Tuning a minibinder against GrpE

The starting design is a 94-residue minibinder that lays its third and fourth helices along two helical stretches of the nucleotide exchange factor GrpE from Acidaminococcus.

Target: MSELEGAFIQVILESWRFAKGYSKLVEKLDLLERQKYRGRYDWYLRKLREQAERAGFVLKEYDEGTVYDPGMAVKALNADEFPEGTSLVVEQMVEPIILRTDGQLVKLGTILVRGKA

Starting binder: DDEDEDEEFEDFDVEEFEELLKEFFDPEEVRRFMQEFELFFNYANRIKRLFEEKGGSPEVKKLYSILKSFYKSFADFALFLIFELREKRKKKKS

The binder's third helix follows the target from Glu3 to Lys28, while its fourth also reaches the stretch from Lys36 to Ala55. Phenylalanines fill much of the interface, with salt bridges toward the ends. All structures and binding effects here are computed, not measured. Each variant is built on the best design so far, called the parent, and compared with it.

F25L changes a binder loop residue that rests on the target's Leu25 and Leu29. Versus the parent, this variant is probably the stronger binder. The new leucine touches target Leu25 and Lys28, while binder Phe24 takes up the contact with Leu29 and binder Phe17 reaches target Phe18. A smaller side chain may let this part of the binder settle more closely. F25L is carried forward.

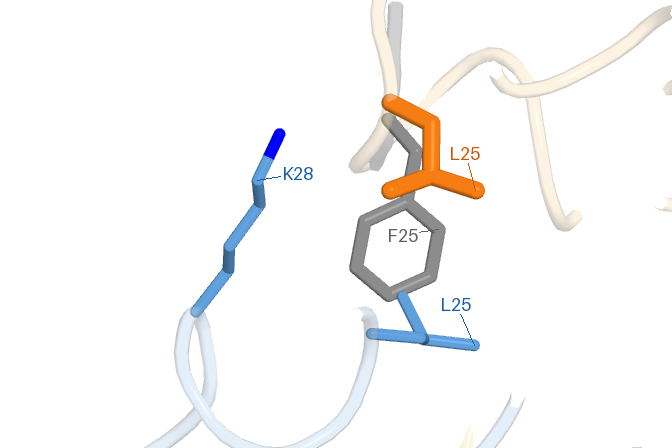
F25L beside target Leu25 and Lys28, with the old binder laid onto the new pose, the old side chain gray, the new one orange and target residues blue. The close-ups each come from a single predicted structure, whose polar contacts are dashed; the text follows the consensus of the predictions, so the two can differ.

L25F/F74D restores the loop phenylalanine and replaces binder Phe74, which lies against target Phe18 and Tyr44. At a quick pass, the pair is predicted to hurt binding badly. Asp74 hydrogen-bonds to Tyr44 but puts a charge among aromatic rings, where shedding water is costly. That probably adds to the price of undoing the earlier gain.

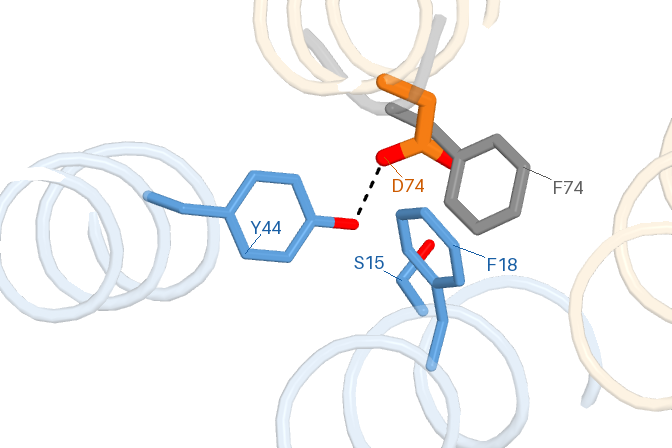
F74D with target Ser15, Phe18 and Tyr44.

A44V enlarges a third-helix residue that only grazes target Val11. Following this substitution, the target should be bound better than by the parent, according to the prediction. Valine is hardly more engaged with Val11. Elsewhere, binder Leu67 gains target Phe8 while a few other contacts disappear. Subtle repacking is possible, but the contacts do not explain the gain. A44V joins F25L in the parent.

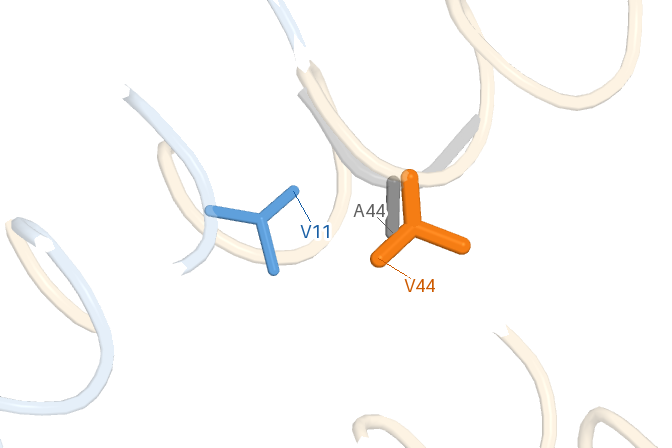
A44V next to target Val11.

L81M alters a fourth-helix leucine lying on target Tyr22 and Leu25. If it is made, binding is predicted to be poorer. Methionine keeps Tyr22 but trades Leu25 for Phe18. The branched, less flexible leucine may suit this spot better, and it stays.

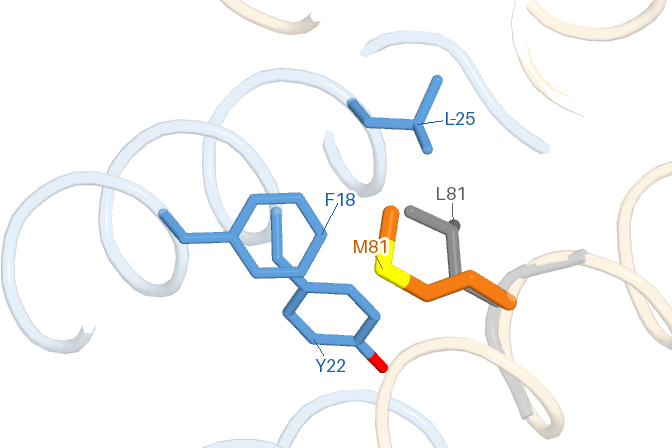
L81M with target Phe18, Tyr22 and Leu25.

K88Q removes the charge from a binder lysine that pairs with Asp30 and Glu33 in the target's loop. Versus the parent, the variant is predicted to be an equally good binder. Glutamine touches target Leu29 and hydrogen-bonds to Tyr37, while binder Lys91 takes over both salt bridges. That handover may explain the tie, and the parent is kept.

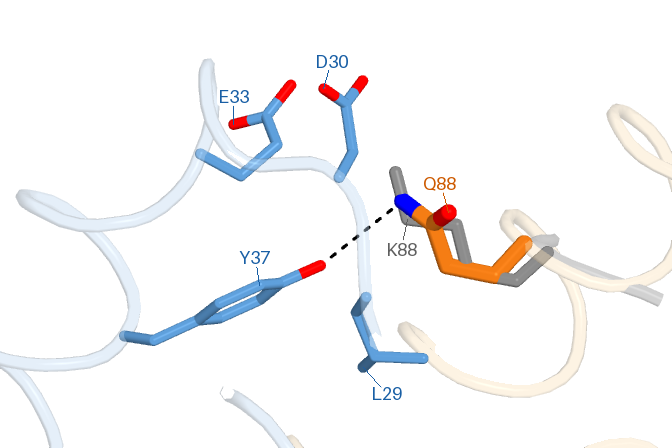
K88Q near target Leu29, Asp30, Glu33 and Tyr37.

L50K puts a charge where the binder's leucine meets target Glu3 and Leu4. In the model, it seems binding-neutral. Lysine's long carbon chain keeps both contacts, and its tip forms a salt bridge with Glu3. At this edge of the interface, the new pairing may merely offset the loss of a nonpolar side chain. The substitution is not adopted.

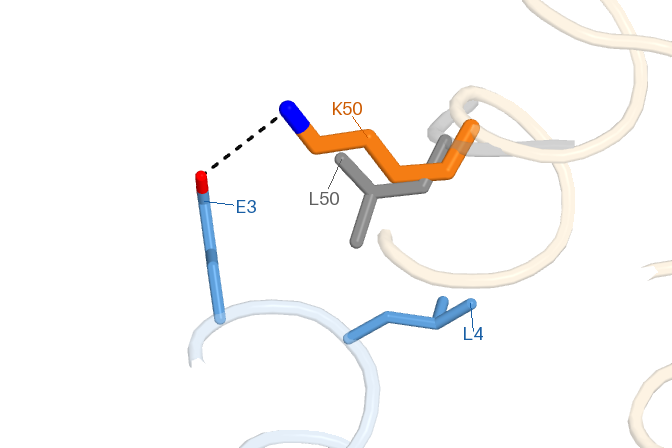
L50K against target Glu3 and Leu4.

F33I swaps out a binder ring that spans target Phe18, Gly21, Tyr22 and Leu25. With this change, the target is expected to be bound far worse than by the parent. Isoleucine reaches only Leu25. Glycine's lack of a side chain leaves a shallow hollow on the target helix, which a broad ring probably covers much better than a short, branched group.

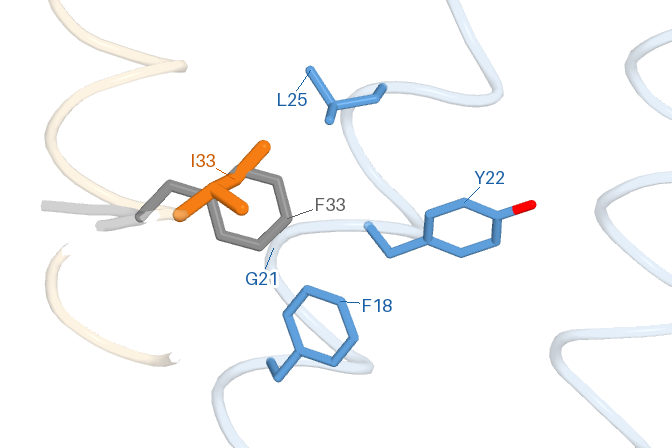
F33I with target Phe18, Gly21, Tyr22 and Leu25.

L21M changes a residue in the binder's second helix that just brushes target Leu25. If it is made, modelled binding is likely to be poorer. Methionine finds no lasting contact with the target, and binder Phe17 loses target Phe18, among other shifts. The leucine may help position its neighbors, though its own slight contact says little about why.

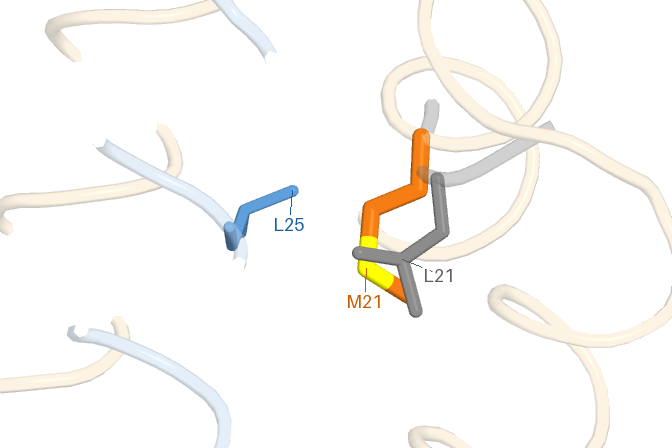
L21M near target Leu25.

E29N/F74E replaces binder Glu29, which forms a salt bridge with target Lys28, and binder Phe74, which sits on target Phe18 and Tyr44. Versus the parent, this variant is predicted to be a much weaker binder. Asn29 scarcely reaches Lys28, and Glu74 hydrogen-bonds to Tyr44 while still touching Phe18. The two effects cannot be separated, but both variants with an acid at position 74 fare badly, suggesting that the site prefers a nonpolar ring.

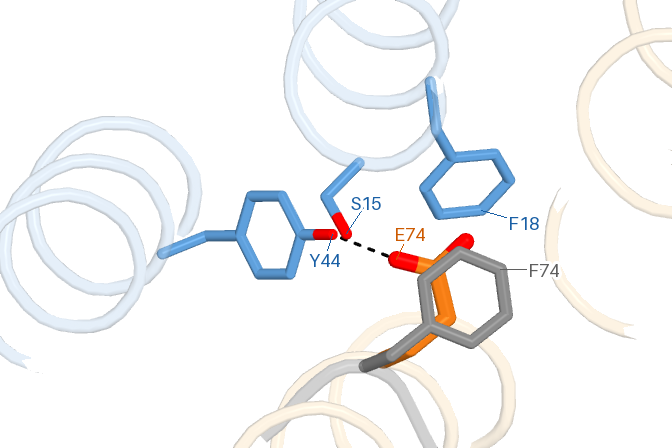
F74E with target Ser15, Phe18 and Tyr44.

S69N/K88Q changes binder Ser69, which hydrogen-bonds to target Gln51 and Arg54, along with the lysine paired with target Asp30 and Glu33. On a quick reading of the prediction, binding seems unchanged. Asn69 still touches Gln51 but makes neither hydrogen bond, and binder Lys91 again picks up the salt bridges. Since K88Q alone is also neutral, the serine's bonds appear dispensable. The parent stays.

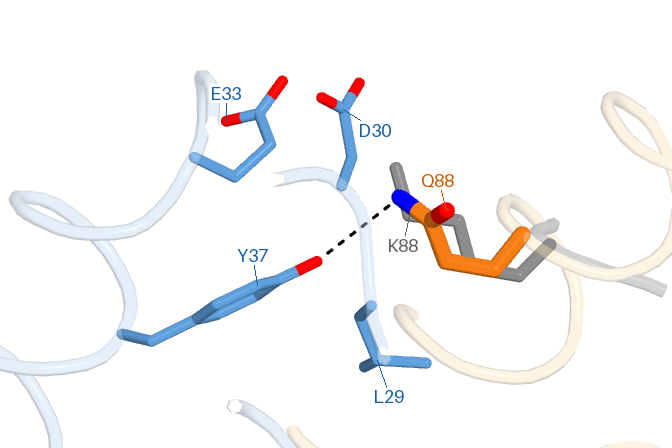
K88Q with target Leu29, Asp30, Glu33 and Tyr37.

V44A/E84P returns the binder residue near target Val11 to alanine and replaces binder Glu84, which forms a salt bridge with target Lys36, hydrogen-bonds to Tyr37 and sits close to the like-charged Glu33. Following these substitutions, the target is predicted to be bound far worse. Pro84 retains only a touch on Tyr37. Proline lacks the backbone hydrogen a helix needs, so it may distort the fourth helix, compounding the loss of the helpful valine.

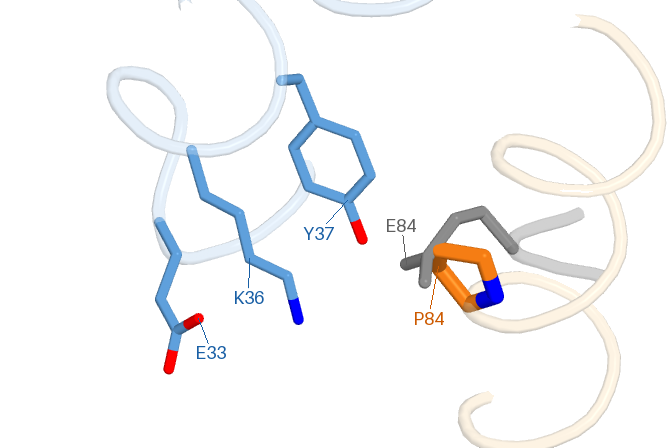
E84P beside target Glu33, Lys36 and Tyr37.

E84D shortens that same binder glutamate, the partner of target Lys36 and Tyr37, by one carbon. If it is made, computed binding is likely to be comparable. Aspartate instead pairs with target Arg40, hydrogen-bonds to Tyr22 and touches Leu31. This region seems to offer an acid alternative partners, so the exact pairing may matter little. Glu84 is retained.

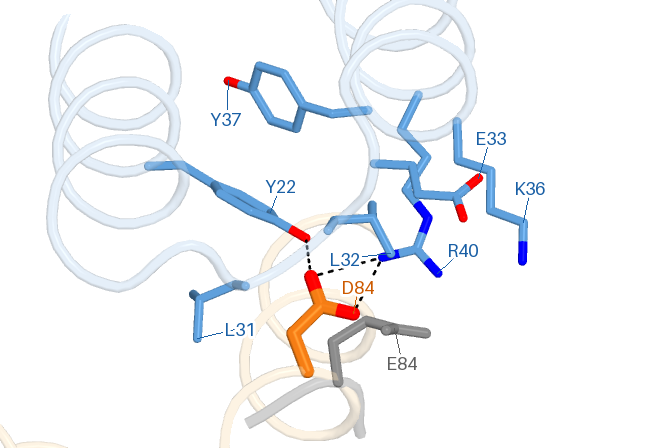
E84D among target Tyr22, Leu31, Leu32, Glu33, Lys36, Tyr37 and Arg40.

F24D introduces an acid where the binder's second helix leans on target Leu29. Versus the parent, the variant is probably much weaker, going by the model. Aspartate hardly touches Leu29, and binder Leu85 and Lys88 lose their contacts with target Leu25 and Asp30, respectively. A short, charged side chain is likely a poor cover for a leucine, and the target's nearby acids may repel it.

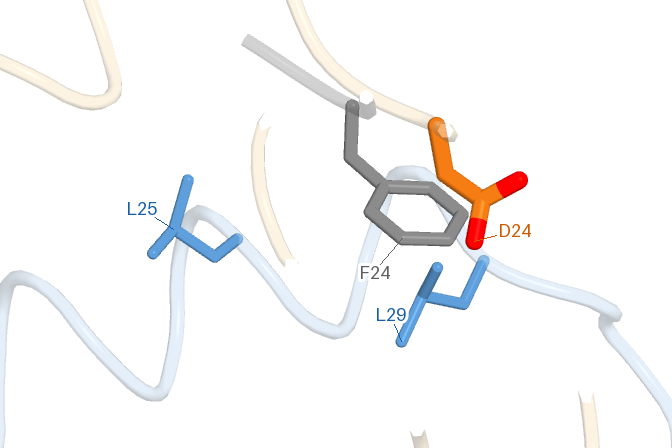
F24D near target Leu25 and Leu29.

F70Y adds a hydroxyl to a binder ring enclosed by target Phe8, Val11, Ile12, Leu48, Gln51 and Ala52. At first pass, the prediction is that it hurts binding. Tyrosine keeps all these neighbors, adds Ser15 and hydrogen-bonds to the backbone of Leu48 and Ala52. Those bonds apparently do not repay the cost of fitting a polar group into a snug, largely nonpolar pocket.

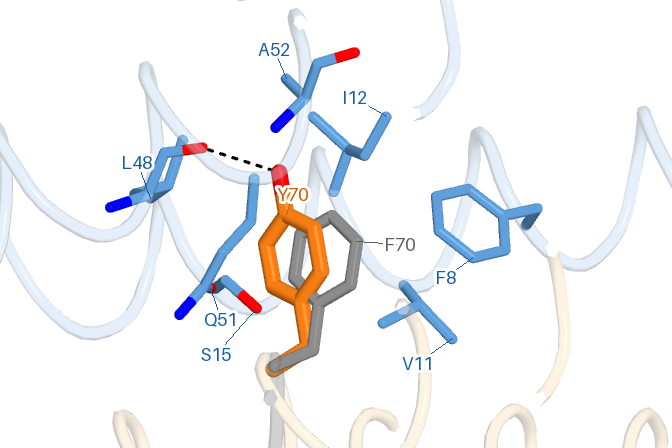
F70Y amid target Phe8, Val11, Ile12, Ser15, Leu48, Gln51 and Ala52.

F33L puts leucine in place of the binder ring over target Phe18, Gly21, Tyr22 and Leu25. Following this change, the target is expected to be bound worse than by the parent. Leucine holds Phe18 and Gly21 but misses the other two. The drop is milder than with isoleucine, consistent with the idea that covering more of this patch is better.

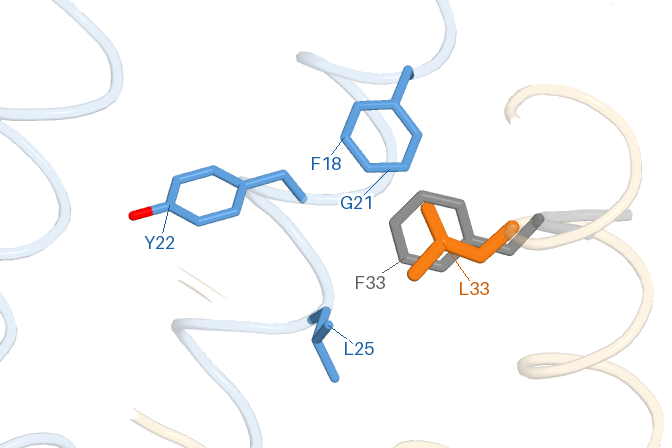
F33L with target Phe18, Gly21, Tyr22 and Leu25.

F77S shrinks a binder residue that bridges both target helices, touching Phe18, Ala19, Tyr22, Arg40, Tyr41 and Tyr44. If it is made, binding is predicted to be far poorer. Serine makes only glancing contacts, and binder Phe17 and Ala78 both lose target Phe18. Removing the ring probably leaves a cavity in the middle of an aromatic cluster.

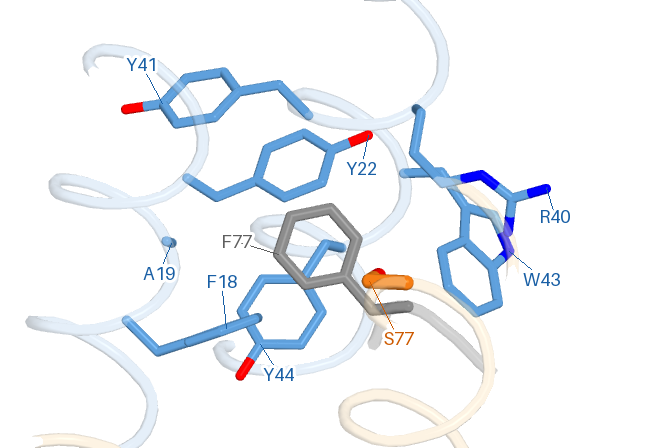
F77S surrounded by target Phe18, Ala19, Tyr22, Arg40, Tyr41, Trp43 and Tyr44.

L25M revisits the binder's loop leucine, which touches target Leu25 and Lys28. Versus the parent, this variant is probably just as good a binder in the model. Methionine keeps only the contact with target Leu25. Either aliphatic side chain seems to fit where the bulkier phenylalanine does less well, and leucine remains.

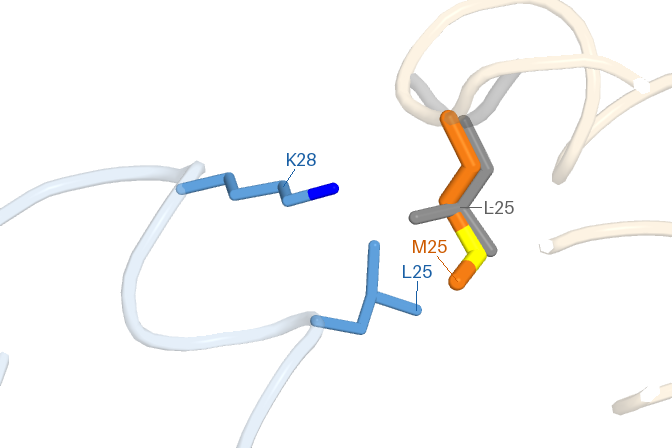
L25M beside target Leu25 and Lys28.

F24H exchanges the binder ring on target Leu29 for a smaller, more polar one. Its predicted effect on binding looks neutral. Histidine preserves the contact, and binder Lys88 gains target Leu29 and a hydrogen bond to Tyr37. Set beside the aspartate result, this suggests that a flat, mostly uncharged ring is enough here. The parent is unchanged.

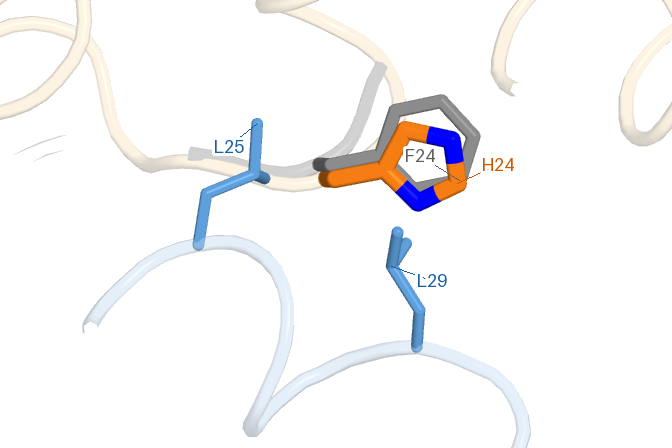
F24H with target Leu25 and Leu29.

D26S/F51L changes a binder loop aspartate and a third-helix phenylalanine, neither of which has a steady contact with the target. Following these substitutions, the target is predicted to be bound better than by the parent. Ser26 still stays clear of the target, while Leu51 now meets target Leu4, a contact that binder Leu63 gives up. Better packing at this end or the removal of a loop charge could be responsible, and neither substitution is tested alone. Both are kept.

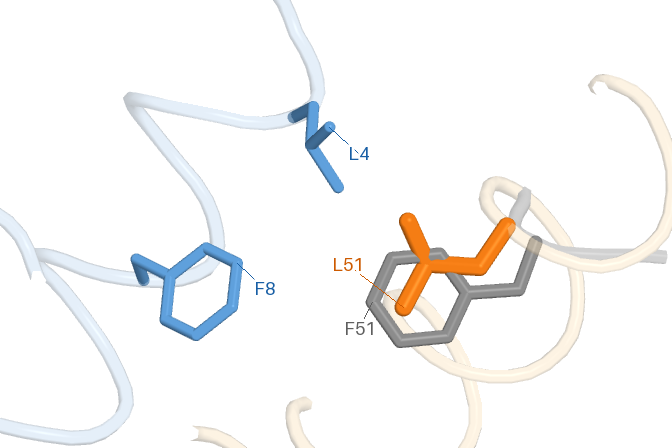
F51L with target Leu4 and Phe8.

The best design overall therefore carries F25L/D26S/A44V/F51L. It has a confidently modelled interface and is predicted to bind far better than the starting design.

Final binder: DDEDEDEEFEDFDVEEFEELLKEFLSPEEVRRFMQEFELFFNYVNRIKRLLEEKGGSPEVKKLYSILKSFYKSFADFALFLIFELREKRKKKKS

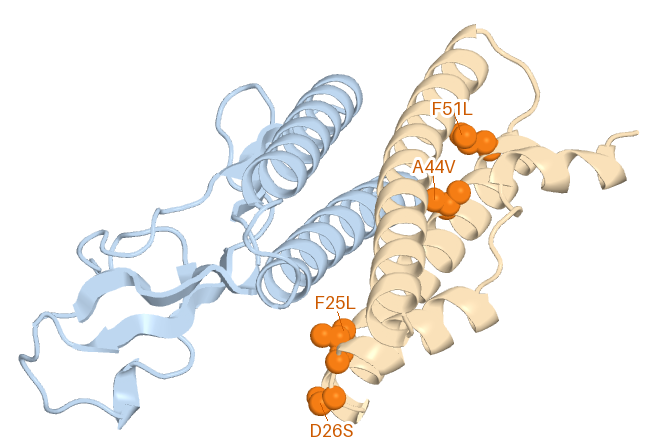
The whole final complex, with the target pale blue, the binder pale orange and the side chains that differ from the start as orange spheres.

For this target, the predictions favor a core of binder phenylalanines. Phe33 covers the patch around target Gly21, Phe77 fills the space between target Phe18, Tyr22 and Tyr44, and Phe70 occupies the pocket by target Phe8, Ile12 and Leu48. Binder Phe74 probably belongs with them, though it is only changed alongside other residues. Around this core, the models favor leucine at binder positions 21 and 81, leucine or methionine at 25, a phenylalanine or histidine ring at 24, and valine over alanine at 44. Ser26 and Leu51 are favored as a pair.

The edges are more forgiving. Binder position 50 accepts leucine or lysine, 69 serine or asparagine, 84 either acid, and 88 lysine or glutamine, with no predicted gain from these swaps. The things to avoid are smaller side chains at binder positions 33 and 77, a hydroxyl on the ring at 70, aspartate at 24, and probably an acid at 74 or a proline at 84. Throughout, the predictions favor close nonpolar packing over extra hydrogen bonds in the core.